The target is a copper resistance protein from Alteromonadales.

Target sequence: MYGKSLLMGVAFLPVLAVAEHAEEDWPEPVKEYHTGQVLFDRLELTRTNEEENLAVWDMMAWYGGDYHRFVFKSEGENVQDDGESTDLESAELLYGYLVSPFWSFQGGIGTRGTLSSDASMENYAVVSFMGLAPYWFEMDNSLMMNEEGDVQFVSETEYEWQLTQTSYLQPRIELTANLTDSDKYERQSGLSNLRVGLRYRHEINRELAPYIGVYWNGALGNTADEMKRMGEDTTETGVVLGARVWF

Starting minibinder sequence: DLAERAKKLLKKYAKYLGILPDADIEIEEEDENTVVVYWGNRKGRFVRKKGEKKAKLRANIPKGQIVIEEEED

Predicted complex (target, then binder):
């Protein structure tokens, strides 16, 4: 809702307050503006301390008005060394609503898993509270429940330190907590993961910004204990080279 | 006028919007009731409904949307 009247039933009042080209293509009888965009926040090549090479994507597309939007988000990685190991971290369809000038609430459904000929996908409902805290701290706090009733919480905070008009230093922290155990998905309750990263981004133009960065990722609590029991390393570091792209 | 109002609003919220004091703010006038505003790597629209004093700055960011209402005095 734009703060003015939304369309009266089947009729929109003409409003000329649109995306750059909407008026010339199709006259909108609509009282609120609708816009859409595709963002690839990360298109990365990563070299881990275990000498693995990863290709990573993190994208979202949205369409909506001032206070409501439909959102598709997807994140994942491909381990380049075997070429068939693609992990879908998430693919989500969300409906969002703006609840304050800088904060939104989103809800919807998602799926994740390893993409293979024998893929077994985890399906879940998700709610998220996200936006900007003062001093440009971008936050995303998500609560997820899957088909087994397993519950997970993920919190991401990111700061965008503008060094020049075109250069940014961008620390990022992501914390994962499993509120339940999951036998099916082999998850251990408690705080499970912390990821900390830092990237330096240079904006060639508004639509394209290459970057380089580093990160540390570590399992926590019961998750780390289980990984140690299985002989797995609980931490990972890496170097990333990537780009952020808007459409 | 609308462009000047948009600039004032951006400076009012500069700390929240991550705008450096000497940052270039680009404004493109779309029509008499809409300007497009750029700051850093962000794009927003400052929109006034025809014949009204109130206007809104809208922007999309990776973590959702920003909508800031403004009224001309």
């Amino acid at each position: 809702m734009y703060g003015k009247s939304l369309l009266m039933g089947v009729a929109f009042l003409p409003v000329l307050a649109v995306a750059e080209h909407a008026e010339e293509d199709w006259p909108e009888p609509v009282k609120e503006y609708h816009t859409g965009q595709v963002l690839f926040d990360r298109l990365e090549l990563t070299r881990t301390n275990e000498e693995e090479n990863l290709a990573v994507w993190d994208m979202m597309a949205w369409y909506g008005g001032d206070y409501h939007r439909f959102v598709f988000k997807s994140e994942g990685e491909n381990v380049q060394d075997d070429g068939e190991s693609t992990d879908l971290e998430s693919a989500e369809l969300l409906y969002g609503y703006l609840v304050s000038p800088f904060w939104s609430f989103q809800g919807g459904i998602g799926t994740r898993g390893t993409l293979s000929s024998d893929a077994s996908m985890e399906n879940y409902a998700v709610v998220s509270f996200m936006g900007l805290a003062p001093y440009w701290f971008e936050m995303d706090n998500s609560l997820m429940m899957n088909e087994e009733g397993d519950v997970q919480f993920v919190s991401e905070t990111e700061y965008e330190w503008q060094l020049t008009q075109t250069s940014y230093l961008q620390p990022r922290i992501e914390l994962t907590a499993n509120l339940t155990d999951s036998d099916k998905y082999e998850r251990q309750s408690g705080l499970s993961n912390l990821r900390v990263g830092l990237r330096y981004r240079h904006e060639i133009n508004r639509e394209l910004a290459p970057y380089i960065g580093v990160y540390w990722n570590g399992a926590l609590g019961n998750t780390a204990d289980e990984m140690k029991r299985m002989g797995e390393d609980t931490t990972e570091t890496g170097v990333v080279l990537g780009a952020r792209v808007w459409f | 006028d609308l462009a000047e109002r948009a600039k004032k609003l951006l400076k009012k919220y500069a700390k929240y919007l991550g705008i450096l004091p000497d940052a270039d703010i680009e404004i493109e006038e779309e029509d008499e009731n809409t300007v497009v505003v750029y700051w850093g790597n962000r794009k927003g629209r400052f929109v006034r409904k025809k014949g009204e004093k109130k206007a809104k700055l809208r922007a999309n960011i990776p973590k959702g949307q920003i909508v800031i209402e403004e009224e001309e005095d």

All structures here are computed, and each reported effect reflects how a prediction model rates the interface, not a measurement.

## Round 1: positions 13, 16 and 24

With leucine in place of Tyr13, glutamine in place of Tyr16 and serine in place of Asp24, the binder ranks lower, and the starting design remains the incumbent. Both tyrosines, in the binder's first helix, lie against the target's Phe102, and Tyr16 also meets its Pro134. Leu13 only grazes Phe102, Gln16 finds no lasting partner, and the binder settles differently. Position 24 is marginal either way, so lost aromatic packing is the likelier cause.

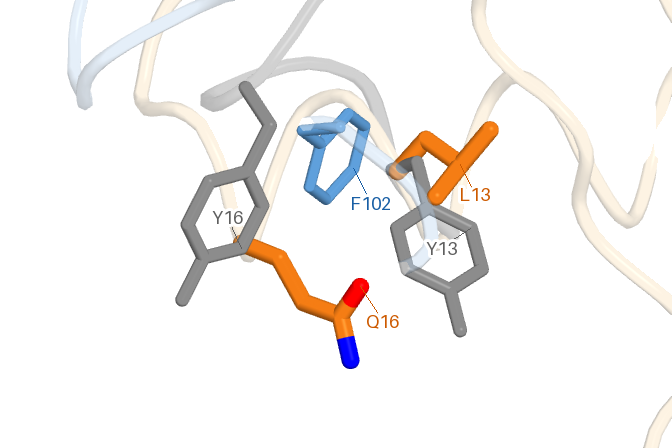
Gln16 and Leu13 near the target's Phe102, with the old binder laid onto the new pose (old side chains gray, new ones orange, target residues blue). Throughout, dashed lines are the polar contacts of just the one model drawn; the text counts only contacts that most of the models share.

## Round 2: positions 41 and 48

Alanine in place of Asn41 and proline in place of Arg48 give a better predicted binder, which becomes the incumbent. Loop residue 41 loses its hydrogen bond to the target's Glu203, but keeps its backbone bond to the target's Tyr168 and now rests against both. Position 48 makes no lasting contact before or after. The contacts do not clearly explain the gain.

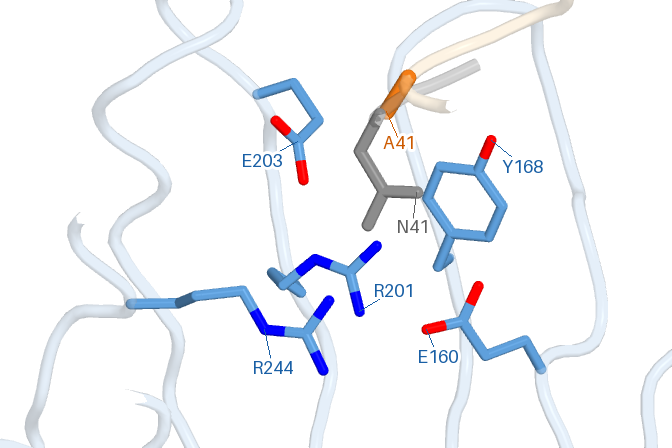
Alanine in place of Asn41, near the target's Tyr168 and Glu203.

## Round 3: positions 41, 61 and 65

The mutations are asparagine in place of Ala41, threonine in place of Ile61 and isoleucine in place of Gln65. The variant ranks far lower and is dropped. Ile61, in a binder loop, sits against the target's Leu132 and Trp136, and the smaller, polar threonine leaves both. Ile65 still lies along the target's Arg69 but cannot make glutamine's hydrogen bonds to it or to the backbone of target Asp66. Asn41 keeps only the backbone bond. Either hydrophobic or polar losses could be responsible.

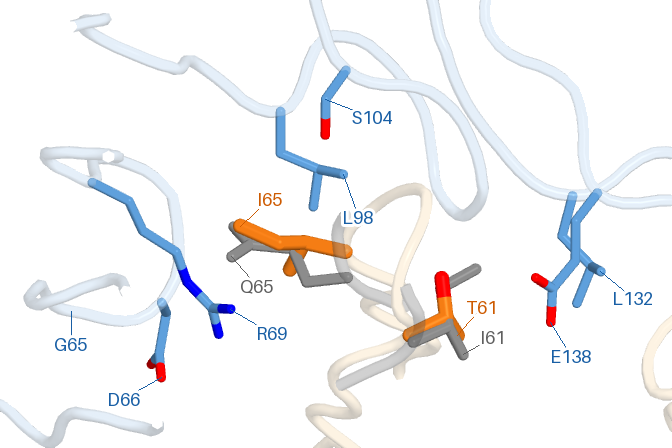
Ile65 and Thr61, with the target's Asp66, Arg69, Leu132 and Glu138.

## Round 4: positions 38, 58 and 66

A poorer predicted binder results from arginine in place of Tyr38, lysine in place of Arg58 and threonine in place of Ile66, so the incumbent stays. Tyr38 lies against the target's Arg206. Arginine puts like charges together there, and the binder's Glu26 loses its salt bridge to Arg206. Lys58 preserves the salt bridge to target Asp66 but leaves target Tyr33. Thr66 gives up the target's Trp136 while bonding to the backbone of its Pro101. Repulsion and reduced packing may both contribute.

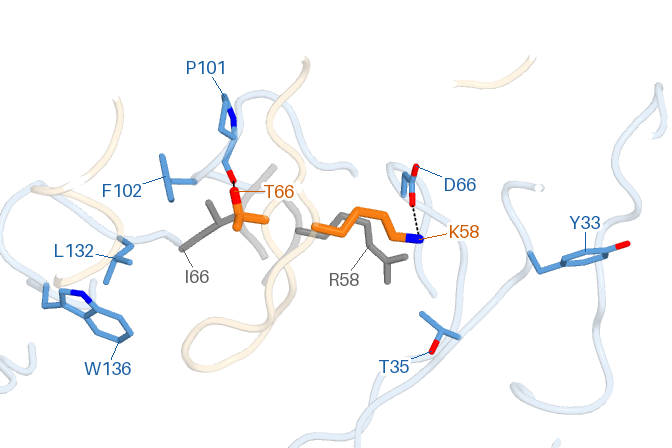
Thr66 and Lys58, with the target's Tyr33, Asp66, Pro101, Phe102 and Trp136.

## Round 5: positions 38 and 66

Aspartate in place of Tyr38 with leucine in place of Ile66 ranks far lower and is not kept. Asp38 forms a salt bridge with the target's Arg206, but the binder's Glu26 loses its own, and the binder moves. Like threonine before it, Leu66 holds the target's Phe102 and misses its Trp136. This strand position may need isoleucine's particular shape, and the new charge pair does not rescue the variant.

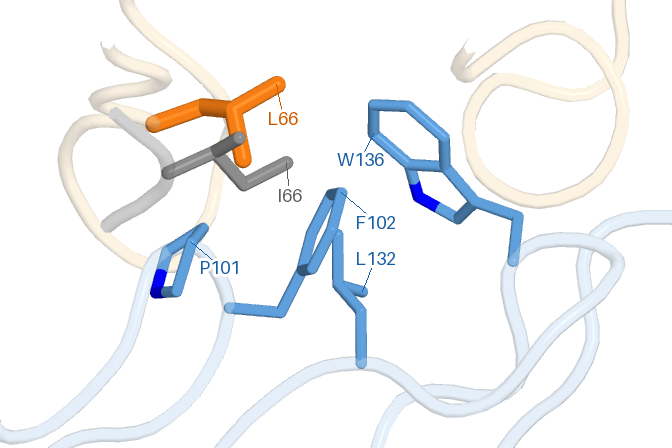
Leucine in place of Ile66, near the target's Phe102 and Trp136.

## Round 6: positions 60, 61 and 63

With methionine in place of Asn60, glycine in place of Ile61 and serine in place of Lys63, the design is a much poorer predicted binder and is set aside. Met60 still touches the target's Trp62 but forfeits hydrogen bonds to Gln37, Trp62 and Arg69. Gly61 has no side chain for target Leu132 and Trp136. Lys63 runs along the target's Glu138, Met139 and Asp140 and pairs with Glu156, whereas serine reaches only Glu138. The binder repositions, and these losses cannot be weighed separately.

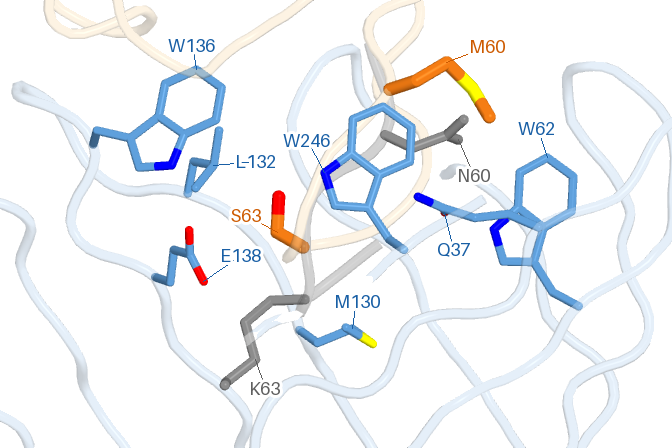
Ser63 and Met60, with the target's Gln37, Trp62 and Glu138.

## Round 7: positions 15 and 60

Isoleucine in place of Lys15 and proline in place of Asn60 leave the design ranking lower, and the incumbent holds. Ile15 keeps both the backbone hydrogen bond and the packing with the target's Tyr135. Pro60 loses all of asparagine's contacts with target Gln37, Trp62 and Arg69, and the binder sits differently. This points to position 60, where proline offers no hydrogen bond donor and constrains the strand.

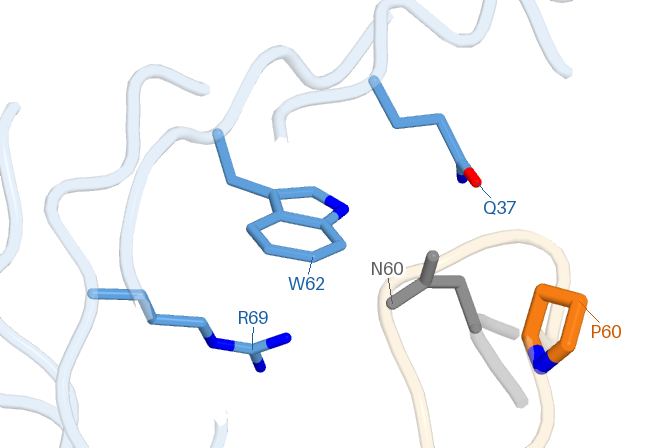
Proline in place of Asn60, near the target's Gln37, Trp62 and Arg69.

## Round 8: positions 61 and 63

Glutamine in place of Ile61 and asparagine in place of Lys63 make a far poorer predicted binder, which is discarded. Gln61 retains the target's Trp136 but not its Leu132. Asn63, short and neutral, meets only target Glu138 and loses the salt bridge to Glu156. The binder's Asn60 and Gln65 also stop hydrogen bonding to target Arg69, suggesting that this loop helps position its neighbours.

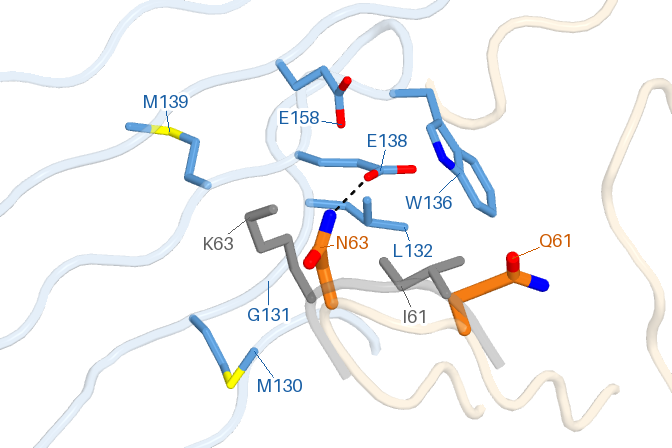
Asn63 and Gln61, with the target's Leu132, Trp136 and Glu138.

## Round 9: positions 15, 50 and 51

The design ranks about level with arginine in place of Lys15, glutamine in place of Lys50 and histidine in place of Gly51, and the incumbent is retained. Arg15 meets the target's Tyr135 just as lysine does. Loop residues 50 and 51, hardly engaged before, only brush target Trp26 and Asp25. These positions appear tolerant, probably because the backbone bond at 15 survives and the loop is peripheral.

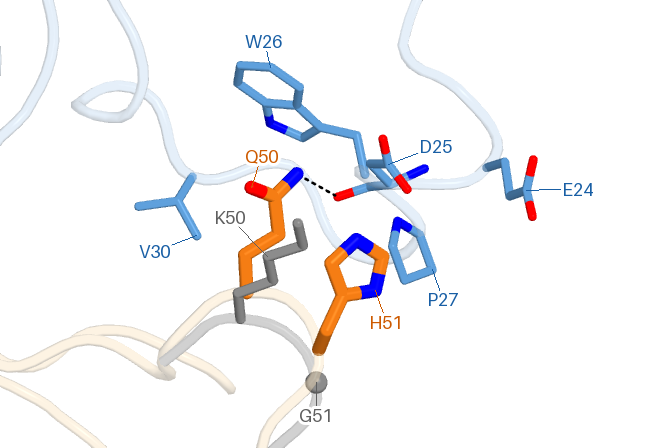
Gln50 and His51, near the target's Asp25, Trp26 and Pro27.

## Round 10: positions 39, 41 and 52

Histidine in place of Trp39, asparagine in place of Ala41 and aspartate in place of Glu52 yield a better predicted binder, and all three carry forward. Asn41 adds hydrogen bonds to the target's Glu160 and Glu203 while holding its Tyr168. His39 gives up tryptophan's contact with target Trp136, and position 52 stays disengaged. The binder's Lys63 also gains a salt bridge to target Glu158. The new polar contacts may help, but alanine ranks higher in round 2, so any benefit of Asn41 seems to depend on context.

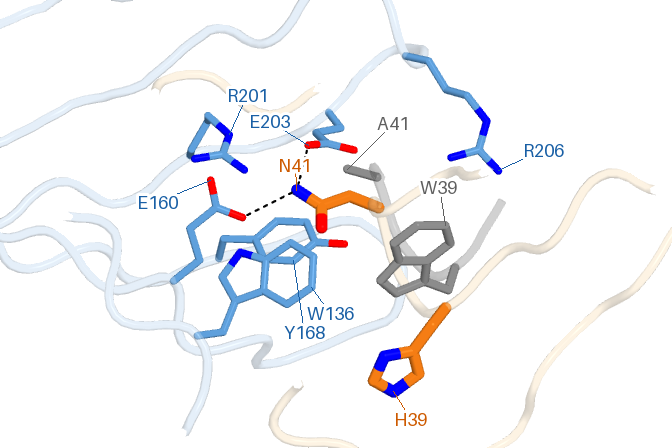
Asn41 and His39, with the target's Trp136, Glu160, Tyr168 and Glu203.

## Round 11: positions 61 and 65

On the new incumbent, threonine in place of Ile61 with isoleucine in place of Gln65 ranks far lower and is rejected. Thr61 touches the target's Trp136 but loses its Leu132. Ile65 stays against target Arg69, without glutamine's hydrogen bonds to Asp66, Arg69 and Ser104 or its contact with Leu98. The binder's Lys63 also loses Glu158. This pair evidently suffices for a drop like that of round 3, though the two mutations remain unseparated.

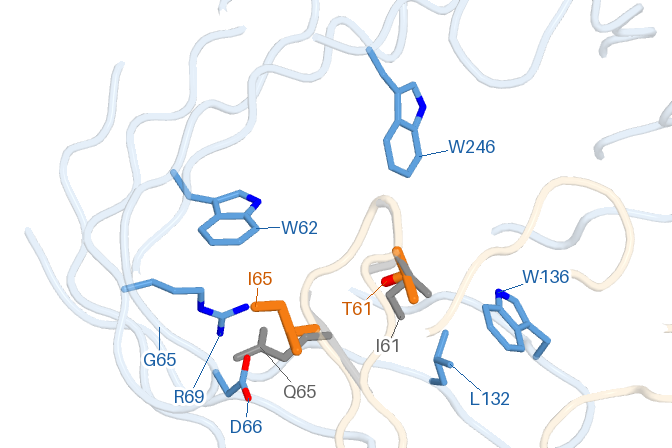
Ile65 and Thr61, with the target's Asp66, Arg69, Leu132 and Trp136.

## Round 12: positions 13, 20 and 65

With histidine in place of Tyr13, proline in place of Leu20 and isoleucine in place of Gln65, the design ranks higher and takes over as incumbent. Ile65 trades glutamine's hydrogen bonds for packing against the target's Asp66 and Arg69. His13 only skims target Phe102, and position 20 has no lasting contact in either form. The source of the gain is unclear. Since Ile65 is tolerated here, however, Thr61 becomes the likelier cause of the drops in rounds 3 and 11.

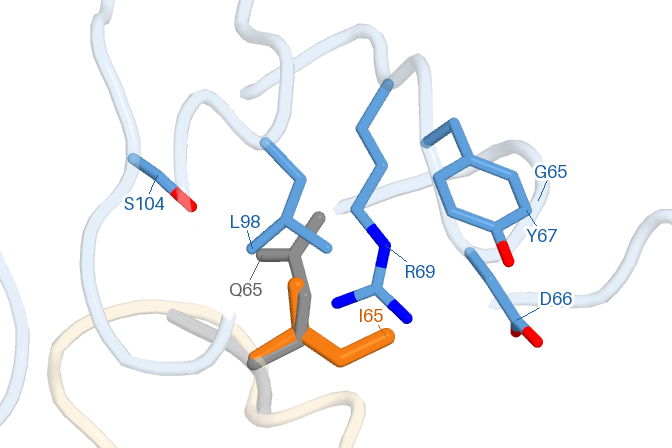
Isoleucine in place of Gln65, near the target's Asp66 and Arg69.

## Round 13: positions 41, 63 and 66

Histidine in place of Asn41, glutamate in place of Lys63 and valine in place of Ile66 produce a far poorer predicted binder, and the incumbent stands. The model cannot place this variant reliably, so its contacts are unknown. Glutamate would bring negative charge to the target's Glu138, Asp140 and Glu156, where lysine fits, making repulsion plausible. The mutations may also disturb Asn41's bond to target Glu203 and Ile66's packing with target Phe102, Leu132 and Trp136.

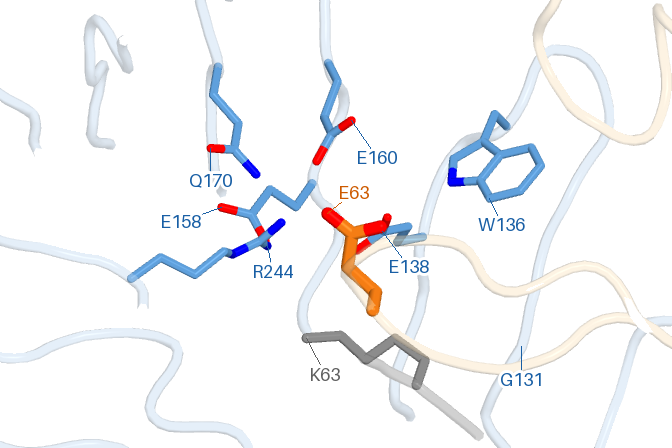
Glutamate in place of Lys63 near the target's Glu138, Glu158 and Glu160, with the variant laid onto the earlier design's pose.

## Round 14: positions 16, 56 and 67

The variant with phenylalanine in place of Tyr16, leucine in place of Lys56 and isoleucine in place of Val67 ranks far lower and goes no further. Phe16 keeps the target's Phe102, Ala133 and Pro134. Lacking the hydroxyl, it loses the hydrogen bond to the backbone of target Leu132, and the backbone pairing with Trp136 also goes. Leu56 abandons a salt bridge to target Asp66 and touches Pro27 instead. Ile67 keeps valine's contacts and adds target Trp26. The lost polar bonds seem the best explanation.

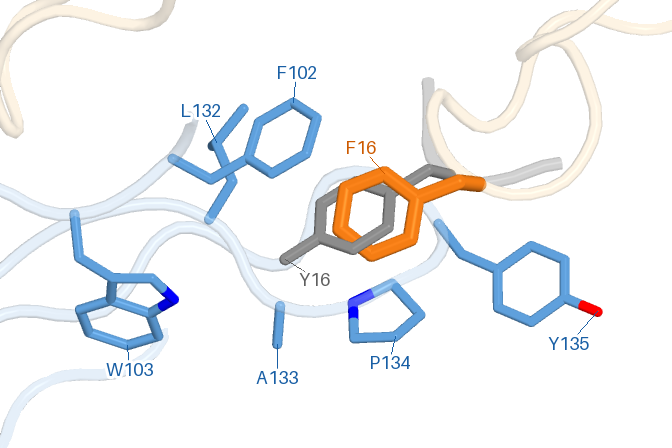
Phenylalanine in place of Tyr16, near the target's Phe102, Leu132, Ala133 and Pro134.

## Round 15: positions 24, 60 and 63

Glutamate in place of Asp24, tyrosine in place of Asn60 and serine in place of Lys63 give a much poorer predicted binder, which is not adopted. Position 24 remains at the fringe. Tyr60 lies against the target's Thr35 and Trp62 but loses the hydrogen bond to its Arg69. Ser63 makes only faint contacts and no salt bridge to target Glu156. Added aromatic bulk apparently cannot replace these polar links.

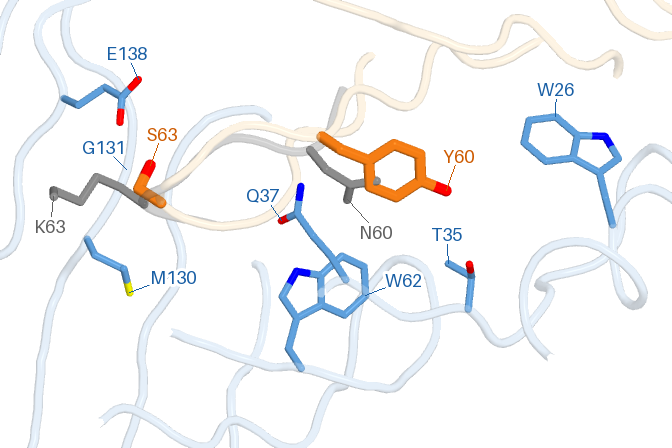
Ser63 and Tyr60, with the target's Thr35, Trp62, Met130 and Glu138.

## Round 16: positions 56, 61 and 69

With asparagine in place of Lys56, leucine in place of Ile61 and glutamine in place of Glu69, the design ranks far lower, leaving the incumbent unchanged. Asn56 turns the salt bridge to target Asp66 into a neutral hydrogen bond, and position 69 is peripheral. Leu61 still meets the target's Leu132 and Trp136, but the binder is displaced and its Pro62 leaves target Glu138 and Trp246. Isoleucine's branching may set the loop's shape, although the lost charge could matter too.

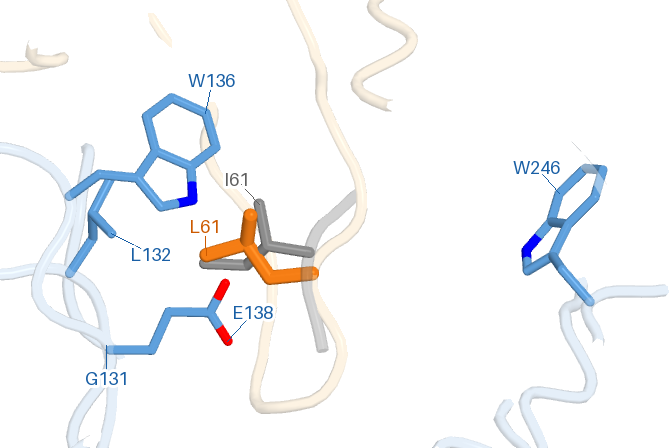
Leucine in place of Ile61, with the target's Leu132, Trp136, Glu138 and Trp246.

## Round 17: positions 39, 63 and 67

Phenylalanine in place of His39, asparagine in place of Lys63 and phenylalanine in place of Val67 make a far poorer predicted binder, and none is kept. Phe39 gains the target's Trp136, but Asn63 loses the salt bridge to its Glu156 and only brushes nearby residues. Phe67 retains target Leu98 and the backbone bond to Pro101 while losing target Tyr67. The binder changes position. Removing Lys63 is again a likely contributor.

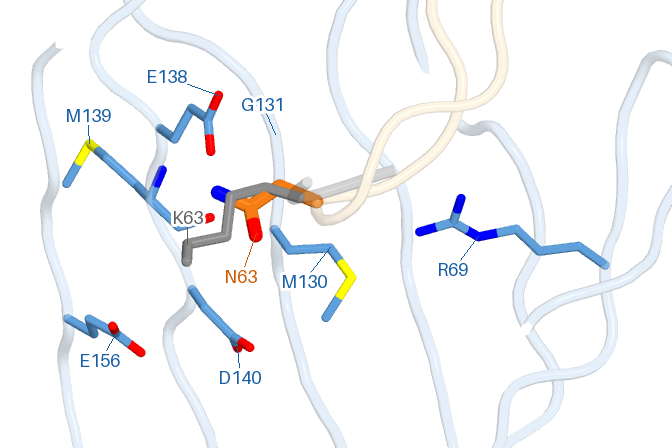
Asparagine in place of Lys63, near the target's Glu138, Asp140 and Glu156.

## Round 18: positions 49, 63 and 65

Arginine in place of Lys49, serine in place of Lys63 and glutamine in place of Ile65 rank lower together, so the incumbent stays. Arg49 just reaches the target's Pro29. Ser63 touches target Gly131 and hydrogen bonds to Glu138, but loses the Glu156 salt bridge. Gln65 leaves target Arg69 and bonds to the backbone of His68. These new bonds may explain why the drop is milder than in other variants lacking Lys63.

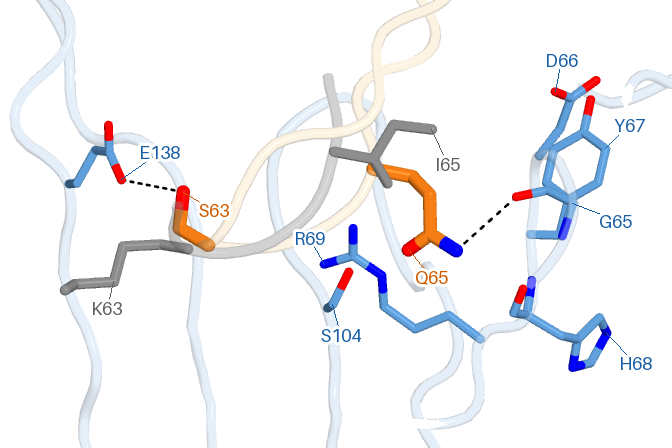
Ser63 and Gln65, with the target's Asp66, His68, Arg69 and Glu138.

## The final design

The round 12 design is the overall best, a far better predicted binder than the start, with a confidently modelled interface. It carries His13, Pro20, His39, Pro48, Asp52 and Ile65, with the original Asn41 restored.

Final sequence: DLAERAKKLLKKHAKYLGIPPDADIEIEEEDENTVVVYHGNRKGRFVPKKGDKKAKLRANIPKGIIVIEEEED

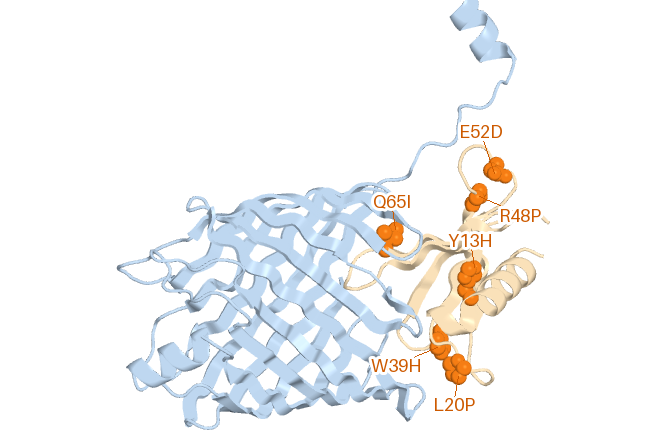
The whole final complex, with the target pale blue, the binder pale orange and side chains that differ from the start as orange spheres.

## What the target wants

Because mutations come in groups, preferences at single positions are inferences. The predictions favor covering the target's Phe102, Leu132 and Trp136 with the binder's Tyr16, Ile61 and Ile66. Position 16 appears to need both ring and hydroxyl, and even leucine accompanies large drops at 61 and 66.

Around this hydrophobic patch, they favor a long, positive Lys63 reaching target Glu156, Lys56 and Arg58 pairing with target Asp66, and a small, polar Asn60 bonding to target Arg69. The binder's Tyr38 and Glu26 suit target Arg206. Residues 15, 41 and 67 make backbone hydrogen bonds to target Tyr135, Tyr168 and Pro101, respectively, and the best design also has Ile65 against target Arg69.

The predictions disfavor short or acidic side chains at binder position 63, polar ones or glycine at 61, proline or bulky ones at 60, either charge at 38, and neutral ones at 56. There appears to be more freedom at position 15 and in the peripheral loop at 50 to 52.